# Side-chain changes at the interface of a nanobody and a GIY-YIG protein

The target is a bacterial GIY-YIG domain-containing protein.

Target sequence: MFYTYILASKRNGTLYIGVTNNLERRIYEHKNNLIPGFTLKYNIYLLVYYEQIPEINTAIKREKQLKKWNRKWKLDLIERVNPNWNDLSLNWIPASAGMTERENDNGIGF

Starting nanobody, numbered sequentially along its chain: QVQLQESGGGLVQPGGSLRLSCAASGFTFSNYAMSWVRQAPGEGREWVSTIFGPNDFIYYADSVKGRFTIARDNVKNTLYLLMDSLKSDDTAVYYCARQIVGRPNGFYWGQGTQVTVSS

A model of the two together, with the target as the first chain:
């Protein structure tokens, strides 16, 4: 499973778009300053949006598509599912223990 | 409360067609990516297709490309899977799914609908 994700410095802040095969590890690395570059330089650590895509080339195509979007389209995408710009990585169940179980609405993981 | 209800499965002959539906409620349907996932008896789940908003980016598994079409109707809050040229390997329970925001690998999904392709 692959993930295309958006980090923000704050609500309506500086955005970063990336792709990974392990979202939890990648976010840990960002938050602990283990990835040199743009996000470290500008303190971009809030996970505000992500998508799961089963195939790497499709995930990369999606990342490139999102990077071409103007800022307004990116903000709209985030706010459609995360209007309060919550850090979506808070209260995560770790991937090793995080088999998704059914909830009241039949939640599952992959 | 998020609810997803699949329907439209059945028994068909090889080469036949079906349209699956997923009625969604309890959330703003047009805001979320929606997926079809299938599981054959004794096998793991296979990700069949995902439609990302706003309907301009679609994923298909290689096993279904050119035969299956994902679509959504944001007025009826309904996700579709149009299945053509069905093969025996397409026999499975089909689920629609929506991501649980803030929970990686977490999805809402329904009870599923059985598709059986048999001569």
């Amino acid at each position: 499973m692959f993930y295309t994700y958006i980090l923000a410095s704050k609500r309506n802040g500086t955005l970063y778009i990336g792709v990974t095969n392990n979202l939890e590890r990648r976010i840990y690395e960002h938050k602990n300053n283990l990835i040199p570059g743009f996000t470290l330089k500008y303190n971009i650590y809030l996970l505000v949006y992500y998508e799961q895509i089963p195939e790497i080339n499709t995930a990369i195509k999606r990342e490139k598509q999102l990077k071409k979007w103007n800022r307004k389209w990116k903000l709209d995408l985030i706010e459609r599912v995360n209007p309060n710009w919550n850090d979506l990585s808070l209260n995560w169940i770790p991937a090793s223990a995080g088999m998704t179980e059914r909830e009241n609405d039949n939640g599952i993981g992959f | 409360q998020v609810q997803l209800q699949e329907s439209g499965g059945g028994l068909v002959q090889p080469g036949g067609s079906l349209r699956l539906s997923c009625a969604a409620s309890g959330f703003t349907f047009s805001n979320y990516a929606m997926s079809w996932v299938r599981q054959a008896p004794g096998e793991g789940r296979e990700w069949v297709s995902t439609i990302f908003g706003p309907n301009d980016f679609i994923y298909y598994a290689d096993s279904v490309k050119g035969r299956f079409t994902i679509a959504r109707d944001n007025v009826k809050n309904t996700l579709y899977l149009l299945m053509d040229s069905l093969k025996s390997d397409d026999t499975a329970v089909y689920y629609c799914a929506r991501q649980i925001v803030g929970r990686p690998n977490g999805f809402y999904w329904g009870q599923g609908t059985q598709v059986t392709v048999s001569s």

All structures and binding outcomes here are computed by a model that assesses predicted interfaces, and none is measured.

## CDR3 and the centre of CDR2

The first variant, Ile100Leu in the binder's CDR3, is predicted to bind worse than the starting design, which remains the running best. Either residue hydrogen-bonds through its backbone to target Tyr50. The differences lie nearby: binder Gln99 loses its hydrogen bond to Tyr50, while binder Arg103 comes to rest against target Ile93. Moving the side-chain branch away from the backbone may alter how the loop sits.

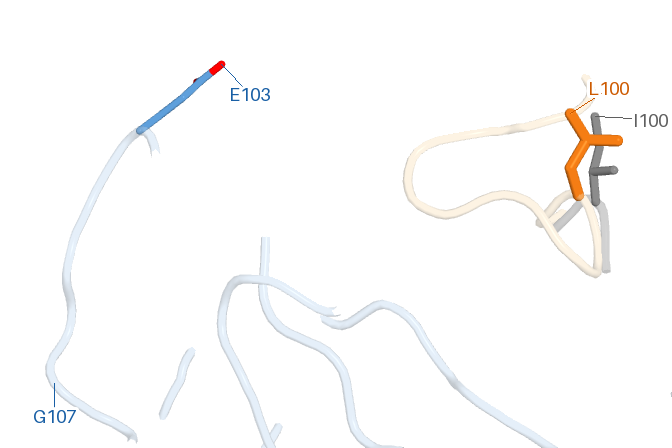
Ile100Leu, with the old side chain in gray, the new one in orange, and target Glu103 and Gly107 in blue. Each close-up shows one of several predicted models, with close polar atoms joined by dashes; the text follows the consensus of the predictions, so the two can differ.

Gly53Thr, in CDR2, is expected to enhance affinity and becomes part of the running best. The glycine only grazes target Arg62 and Trp69, whereas threonine forms a backbone hydrogen bond to Arg62. Since the bond uses the main chain, the likely contribution of threonine is to restrain a flexible loop in a suitable shape.

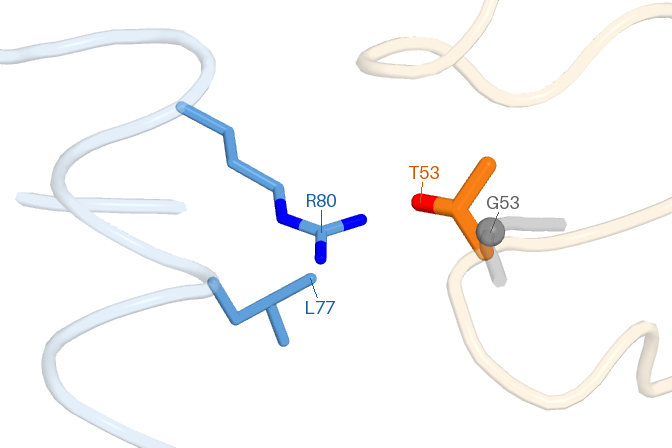
Gly53Thr beside target Leu77 and Arg80.

Combining Tyr32Phe, Phe52Lys and Gln99Val, one in each CDR, gives a variant that is predicted to bind far worse and is set aside. Beforehand, binder Tyr32 lies against target Val81, binder Phe52 against target Glu51 and Ile53, and binder Gln99 against target Tyr50. Afterwards, the nanobody cannot be placed reliably. Lysine might seem a natural partner for Glu51, but it gives up an aromatic face beside Ile53. The loss cannot be assigned to any single change.

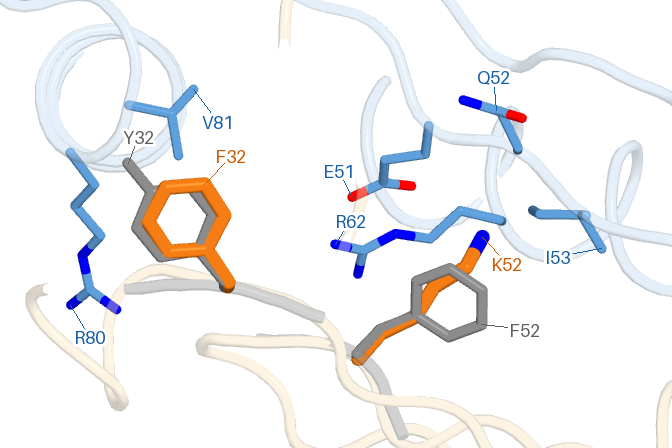
Phe52Lys and Tyr32Phe laid onto the earlier design's pose, with target Glu51, Gln52, Ile53, Arg62, Arg80 and Val81.

With Phe52Tyr, the nanobody is predicted to bind better, and the change is carried forward. The ring still rests on target Glu51 and Ile53, and the added hydroxyl hydrogen-bonds to the backbone of target Gln52. The pose also shifts, bringing new hydrogen bonds from binder Asn31 to target Arg80 and from binder Asn55 to target Arg62 and Gln65. Tyrosine appears to suit this target strand because it satisfies a polar backbone group while preserving the packing.

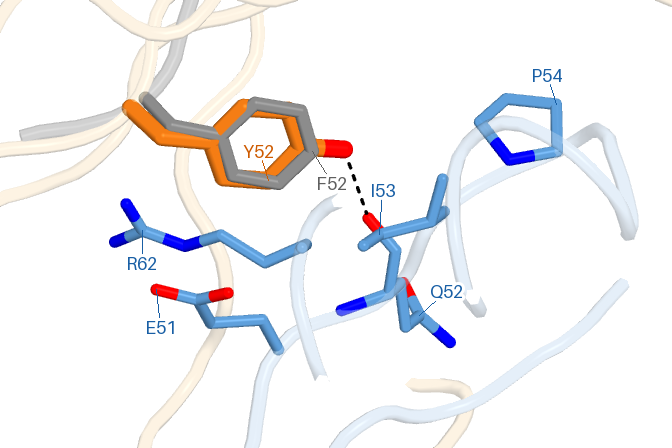
Phe52Tyr with target Glu51, Gln52, Ile53, Pro54 and Arg62.

## Around the target strand from Tyr50 to Ile53

Gln99Glu, in CDR3, leaves predicted affinity about the same and is not adopted. Where glutamine leans on target Tyr50, glutamate lies against target Gln52 and hydrogen-bonds to its side chain and backbone. Binder Asn105 also gains a backbone bond to Gln52. However, binder Asn55 loses its bonds to target Arg62 and Gln65, and binder Pro104 its backbone bond to target Tyr3, so gains and losses plausibly cancel.

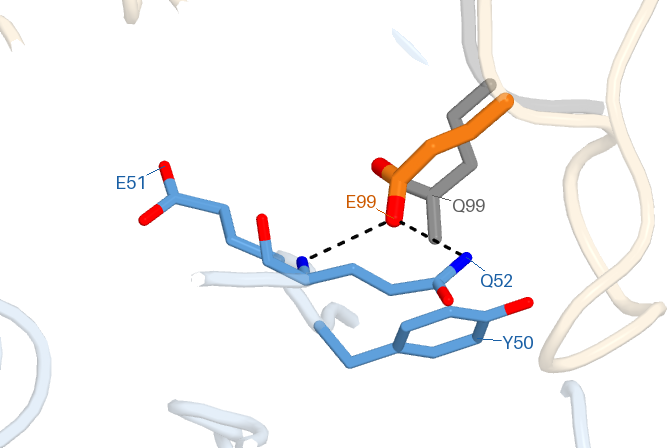
Gln99Glu alongside target Tyr50, Glu51 and Gln52.

Together, Asn31Asp, Tyr52Leu and Val101Ile are expected to reduce affinity greatly, and the running best stands. The original residues all engage the target: Asn31 bonds to and rests on target Arg80, Tyr52 holds the strand, and Val101 touches target Leu88. The variant has no dependable modelled pose. Leucine lacks the ring and hydroxyl of tyrosine, which makes it a suspect, although its effect is not isolated.

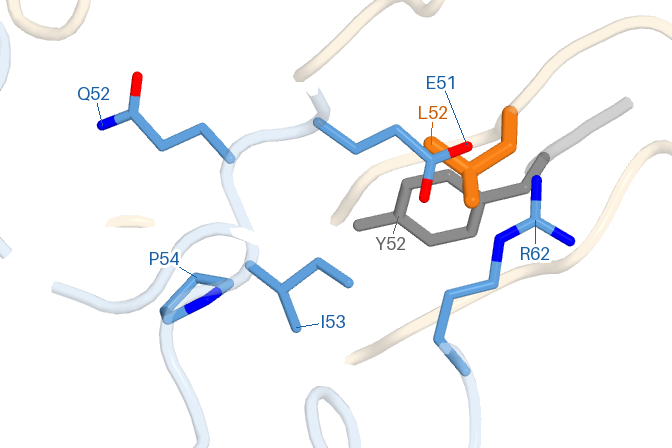
Tyr52Leu with target Glu51, Gln52, Ile53, Pro54 and Arg62.

The Ile100Val variant is predicted to bind about as well as the running best, so isoleucine stays. The backbone hydrogen bond to target Tyr50 gives way to a faint contact, and bonds from binder Asn31 to target Arg80 and from binder Pro104 to target Tyr3 disappear. These losses do not explain the neutral outcome. Valine shares isoleucine's β-branching and leucine does not, which suggests that branching matters more than size here.

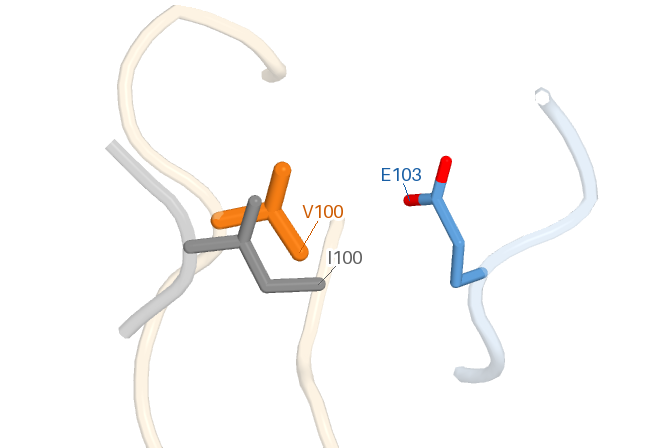
Ile100Val near target Glu103.

Tyr52Met is predicted to bind far worse and is discarded. Methionine keeps contact with target Ile53 and reaches target Arg62, but the packing against target Glu51 and the bond to the Gln52 backbone are gone. The hydrogen bonds that binder Asn31 and Asn55 gained with tyrosine also vanish, although binder Thr53 acquires one to target Arg80. A flexible hydrophobic chain seems a poor substitute for a rigid ring with a polar tip.

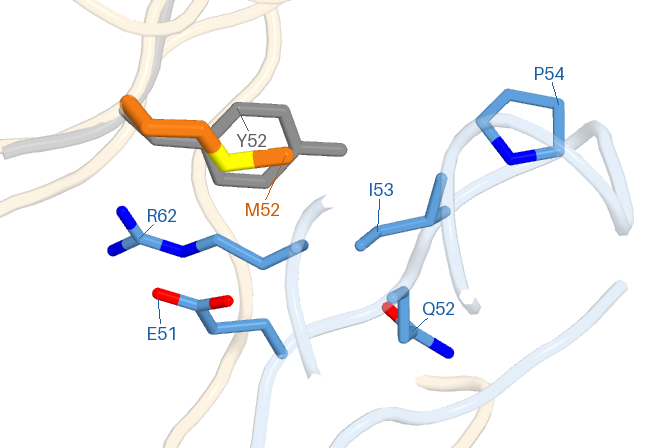
Tyr52Met among target Glu51, Gln52, Ile53, Pro54 and Arg62.

At the same position, Tyr52Asn is expected to reduce affinity sharply, and tyrosine is retained. No trustworthy pose emerges, so the new contacts are unknown. Asparagine can form hydrogen bonds, but it is probably too short to reach the backbone of target Gln52 while covering target Glu51 and Ile53. Read alongside methionine, it suggests that neither polarity nor hydrophobicity is sufficient alone.

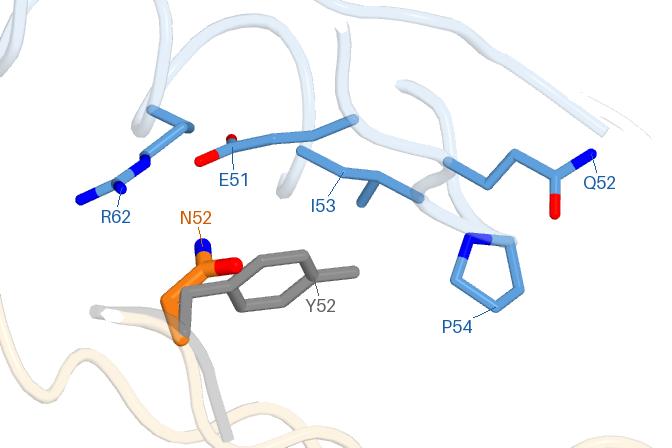
Tyr52Asn laid onto the earlier design's pose, with target Glu51, Gln52, Ile53, Pro54 and Arg62.

## The flanks of CDR3 and CDR1

Asn105Gly, in CDR3, makes little difference to predicted binding and is not kept. The asparagine's hydrogen bond to target Tyr3 is replaced by a backbone bond from glycine to target Gln52. Binder Pro104 loses its backbone bonds to target Tyr3 and Gln52 and its contact with target Glu24, while binder Gln99 gains bonds to Gln52 and the backbone of target Tyr50. The loop appears able to trade one polar network for another.

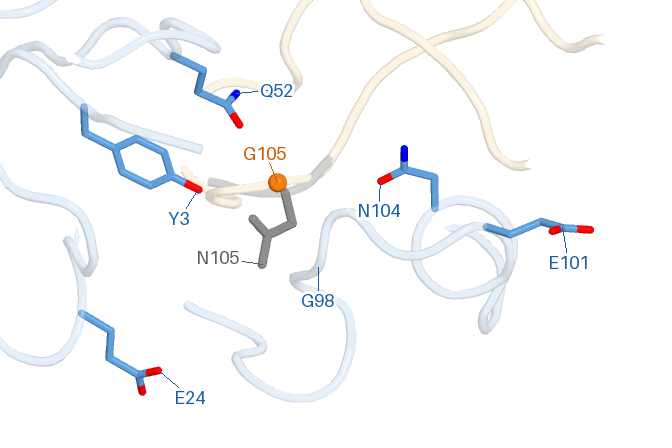
Asn105Gly with target Tyr3, Glu24, Gln52, Gly98, Glu101 and Asn104.

In CDR1, Ser30Gly is expected to leave affinity essentially unchanged, and the running best keeps serine. Both residues hydrogen-bond to target Arg80 through the backbone. That interaction needs no side chain, which probably explains why the serine hydroxyl is dispensable.

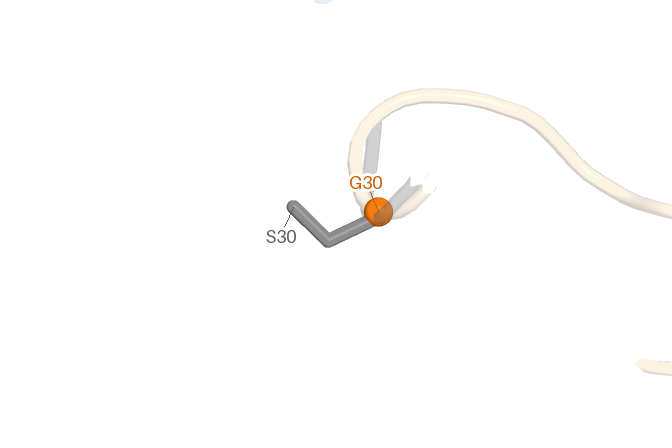
Ser30Gly, with no target residue close enough to be drawn.

The CDR3 variant Gly106Tyr is predicted to bind much like the running best and does not replace it. Glycine has no lasting contact with the target, whereas tyrosine settles against Glu103 and Gly109 near the target's C-terminus. Binder Asn105 gains a hydrogen bond to target Gln52. In exchange, binder Gly102 loses its backbone bond to target Trp92, and binder Pro104 loses its bond to target Tyr3 and its packing against target Glu24. The added surface may be offset by disturbance to the rest of the loop.

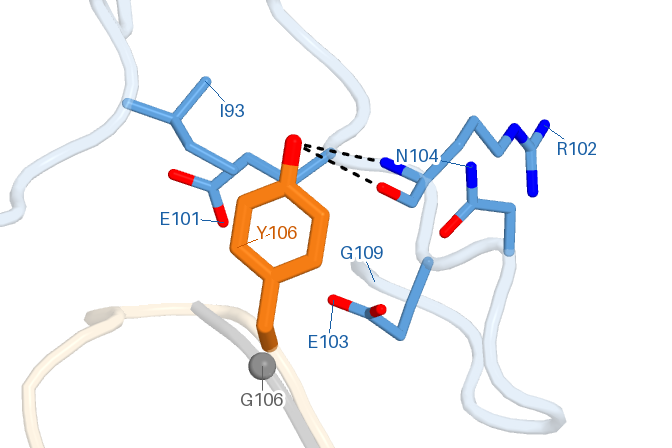
Gly106Tyr with target Ile93, Glu101, Arg102, Glu103, Asn104 and Gly109.

## The CDR2 turn and the other loops

Thr53Asp is expected to reduce affinity greatly, so threonine remains. The backbone hydrogen bond to target Arg62 is lost, and aspartate only skims target Glu51, Arg62, Leu77 and Arg80. In the shifted pose, binder Trp47 meets target Phe110, but binder Asn31 loses a bond to Arg80 and binder Asn55 its bonds to target Arg62 and Gln65. Nearby arginines do not guarantee a salt bridge, and the carboxylate may be poorly accommodated beside acidic Glu51 and nonpolar Leu77.

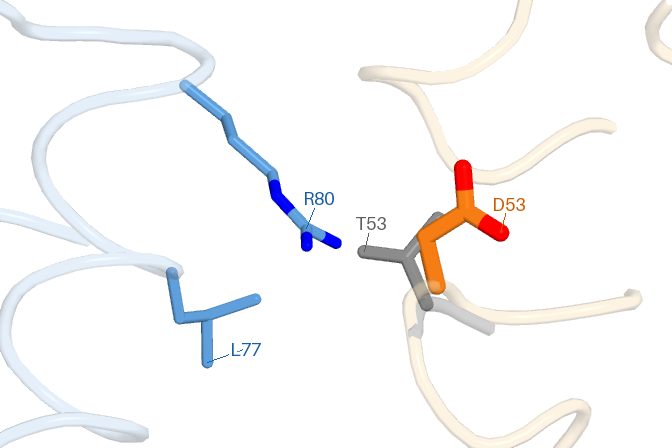
Thr53Asp beside target Leu77 and Arg80.

A variant carrying Asn31Asp, Tyr52Glu and Asn55Gly is predicted to bind far worse and is dropped. The replaced residues hydrogen-bond, respectively, to target Arg80, to the backbone of target Gln52, and to target Arg62 and Gln65. Their replacements yield no credible arrangement of the complex. Glutamate removes the ring and would put a negative charge near target Glu51, a plausible cause, though the other changes may contribute.

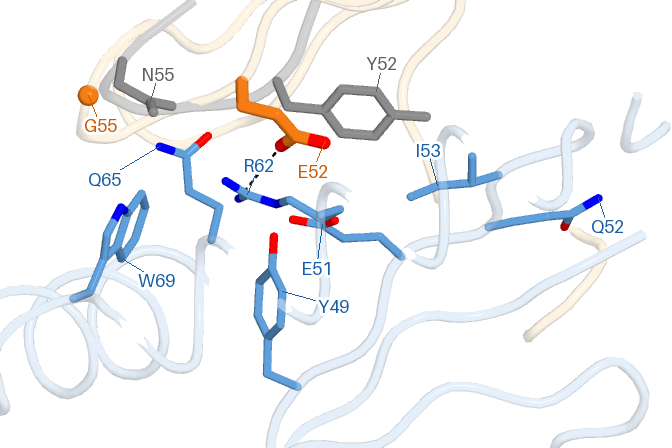
Tyr52Glu and Asn55Gly with target Tyr49, Glu51, Gln52, Ile53, Arg62, Gln65 and Trp69.

Tyr59Leu in CDR2, joined by Arg103Gly and Pro104Leu in CDR3, is expected to reduce affinity severely, and none is carried forward. In the running best, binder Tyr59 covers target Pro54, Glu55 and Thr58, and the backbone of binder Arg103 bonds to target Tyr50. Binder Pro104 nestles against target Tyr3, Glu24 and Trp92, with backbone bonds to target Tyr3 and Gln52. The variant's position on the target is uncertain. A smaller packing surface and a looser CDR3 could each be responsible.

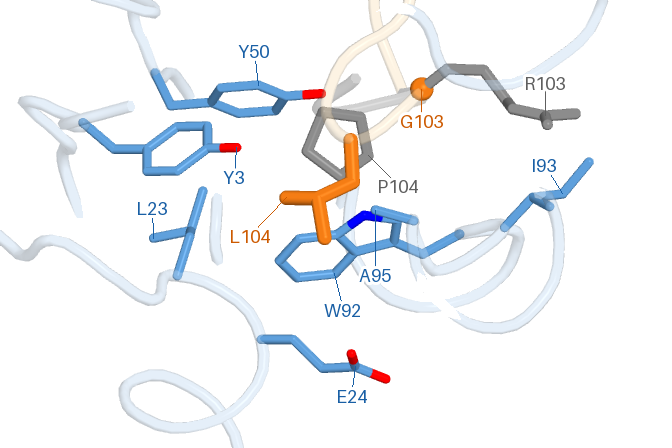
Pro104Leu and Arg103Gly with target Tyr3, Leu23, Glu24, Tyr50, Trp92, Ile93 and Ala95.

With Pro54Leu in CDR2, the nanobody is predicted to bind far worse, and the running best is unchanged. Proline rests on target Trp69, and leucine extends this contact to target Leu77 and Arg80. Yet the pose moves, and binder Thr53 loses its backbone bond to target Arg62. The shape that proline imposes on the turn seems to be worth more than the additional hydrophobic contact.

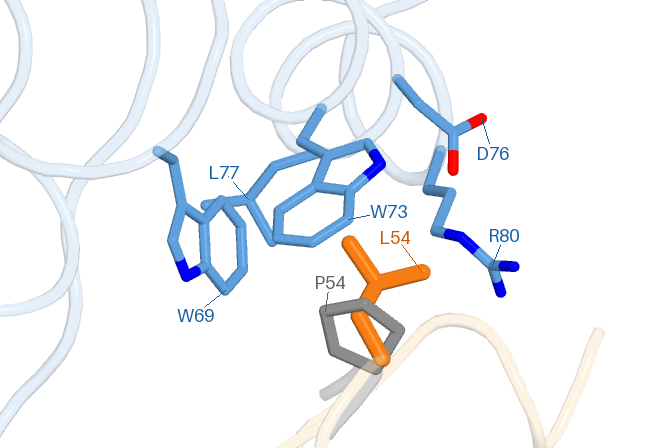
Binder Pro54Leu with target Trp69, Trp73, Asp76, Leu77 and Arg80.

The combination of Asn55Asp, Gln99Glu and Gly106Glu is predicted to bind better and becomes the running best. Binder Asp55 gives up the asparagine's bonds to target Arg62 and Gln65 and has no persistent contact, while position 106 has none before or after. Binder Glu99 exchanges packing against target Tyr50 for a hydrogen bond to target Gln52. Binder Asn105 gains a backbone bond to Gln52, and binder Pro104 loses those to target Tyr3 and Gln52.

These contacts do not account for the gain. Gln99Glu alone is about neutral, so the benefit presumably involves the other changes or the combination. Longer-range attraction to basic target residues such as Arg62 is one possibility.

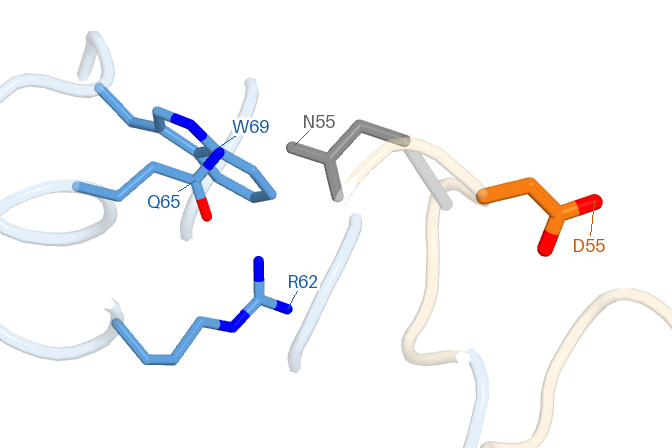
Asn55Asp with target Arg62, Gln65 and Trp69.

## The interface as a whole

The best design overall carries Phe52Tyr, Gly53Thr, Asn55Asp, Gln99Glu and Gly106Glu. It is predicted to bind far better than the starting nanobody, and its interface is modelled with confidence.

Final sequence: QVQLQESGGGLVQPGGSLRLSCAASGFTFSNYAMSWVRQAPGEGREWVSTIYTPDDFIYYADSVKGRFTIARDNVKNTLYLLMDSLKSDDTAVYYCAREIVGRPNEFYWGQGTQVTVSS

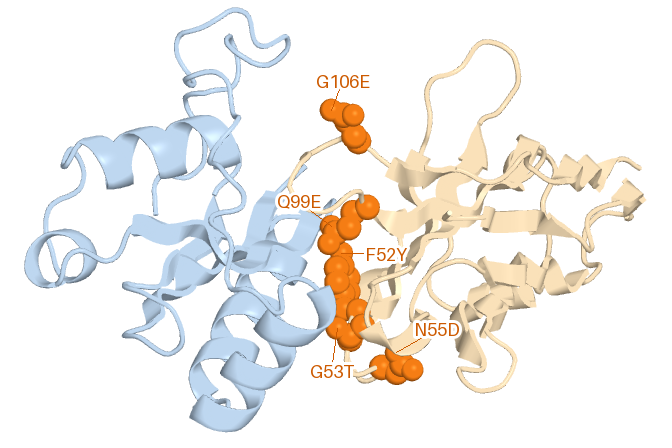
The whole final complex, with the target in pale blue, the binder in pale orange and the side chains that differ from the start as orange spheres.

The predictions favor a binder that holds the target strand from Tyr50 to Ile53 with both CDR2 and CDR3. Binder position 52 fares best with tyrosine, whose ring covers target Glu51 and Ile53 while its hydroxyl reaches the backbone between them. Next to it, binder Thr53 and Pro54 are preferred, probably because they shape the turn facing target Arg62 and Trp69. CDR3 meets target Tyr50 largely through its backbone and appears to prefer a β-branched residue at position 100.

Around this centre, binder Asn31 bonds to target Arg80, the binder's aromatic Tyr32, Trp47, Phe57, Tyr59 and Phe107 supply packing, and binder Val101 and Pro104 meet target Leu88 and Trp92, respectively. None of these is varied alone, so their individual requirements remain uncertain. Binder positions 30, 105 and 106 tolerate the single changes tried, and acidic residues at 55, 99 and 106 are favored as a set.

The predictions disfavor a non-aromatic residue at binder position 52, aspartate at 53, and leucine at 54 or 100. More generally, they favor preserving aromatic packing and loop shape over adding bulk for the sake of extra contact.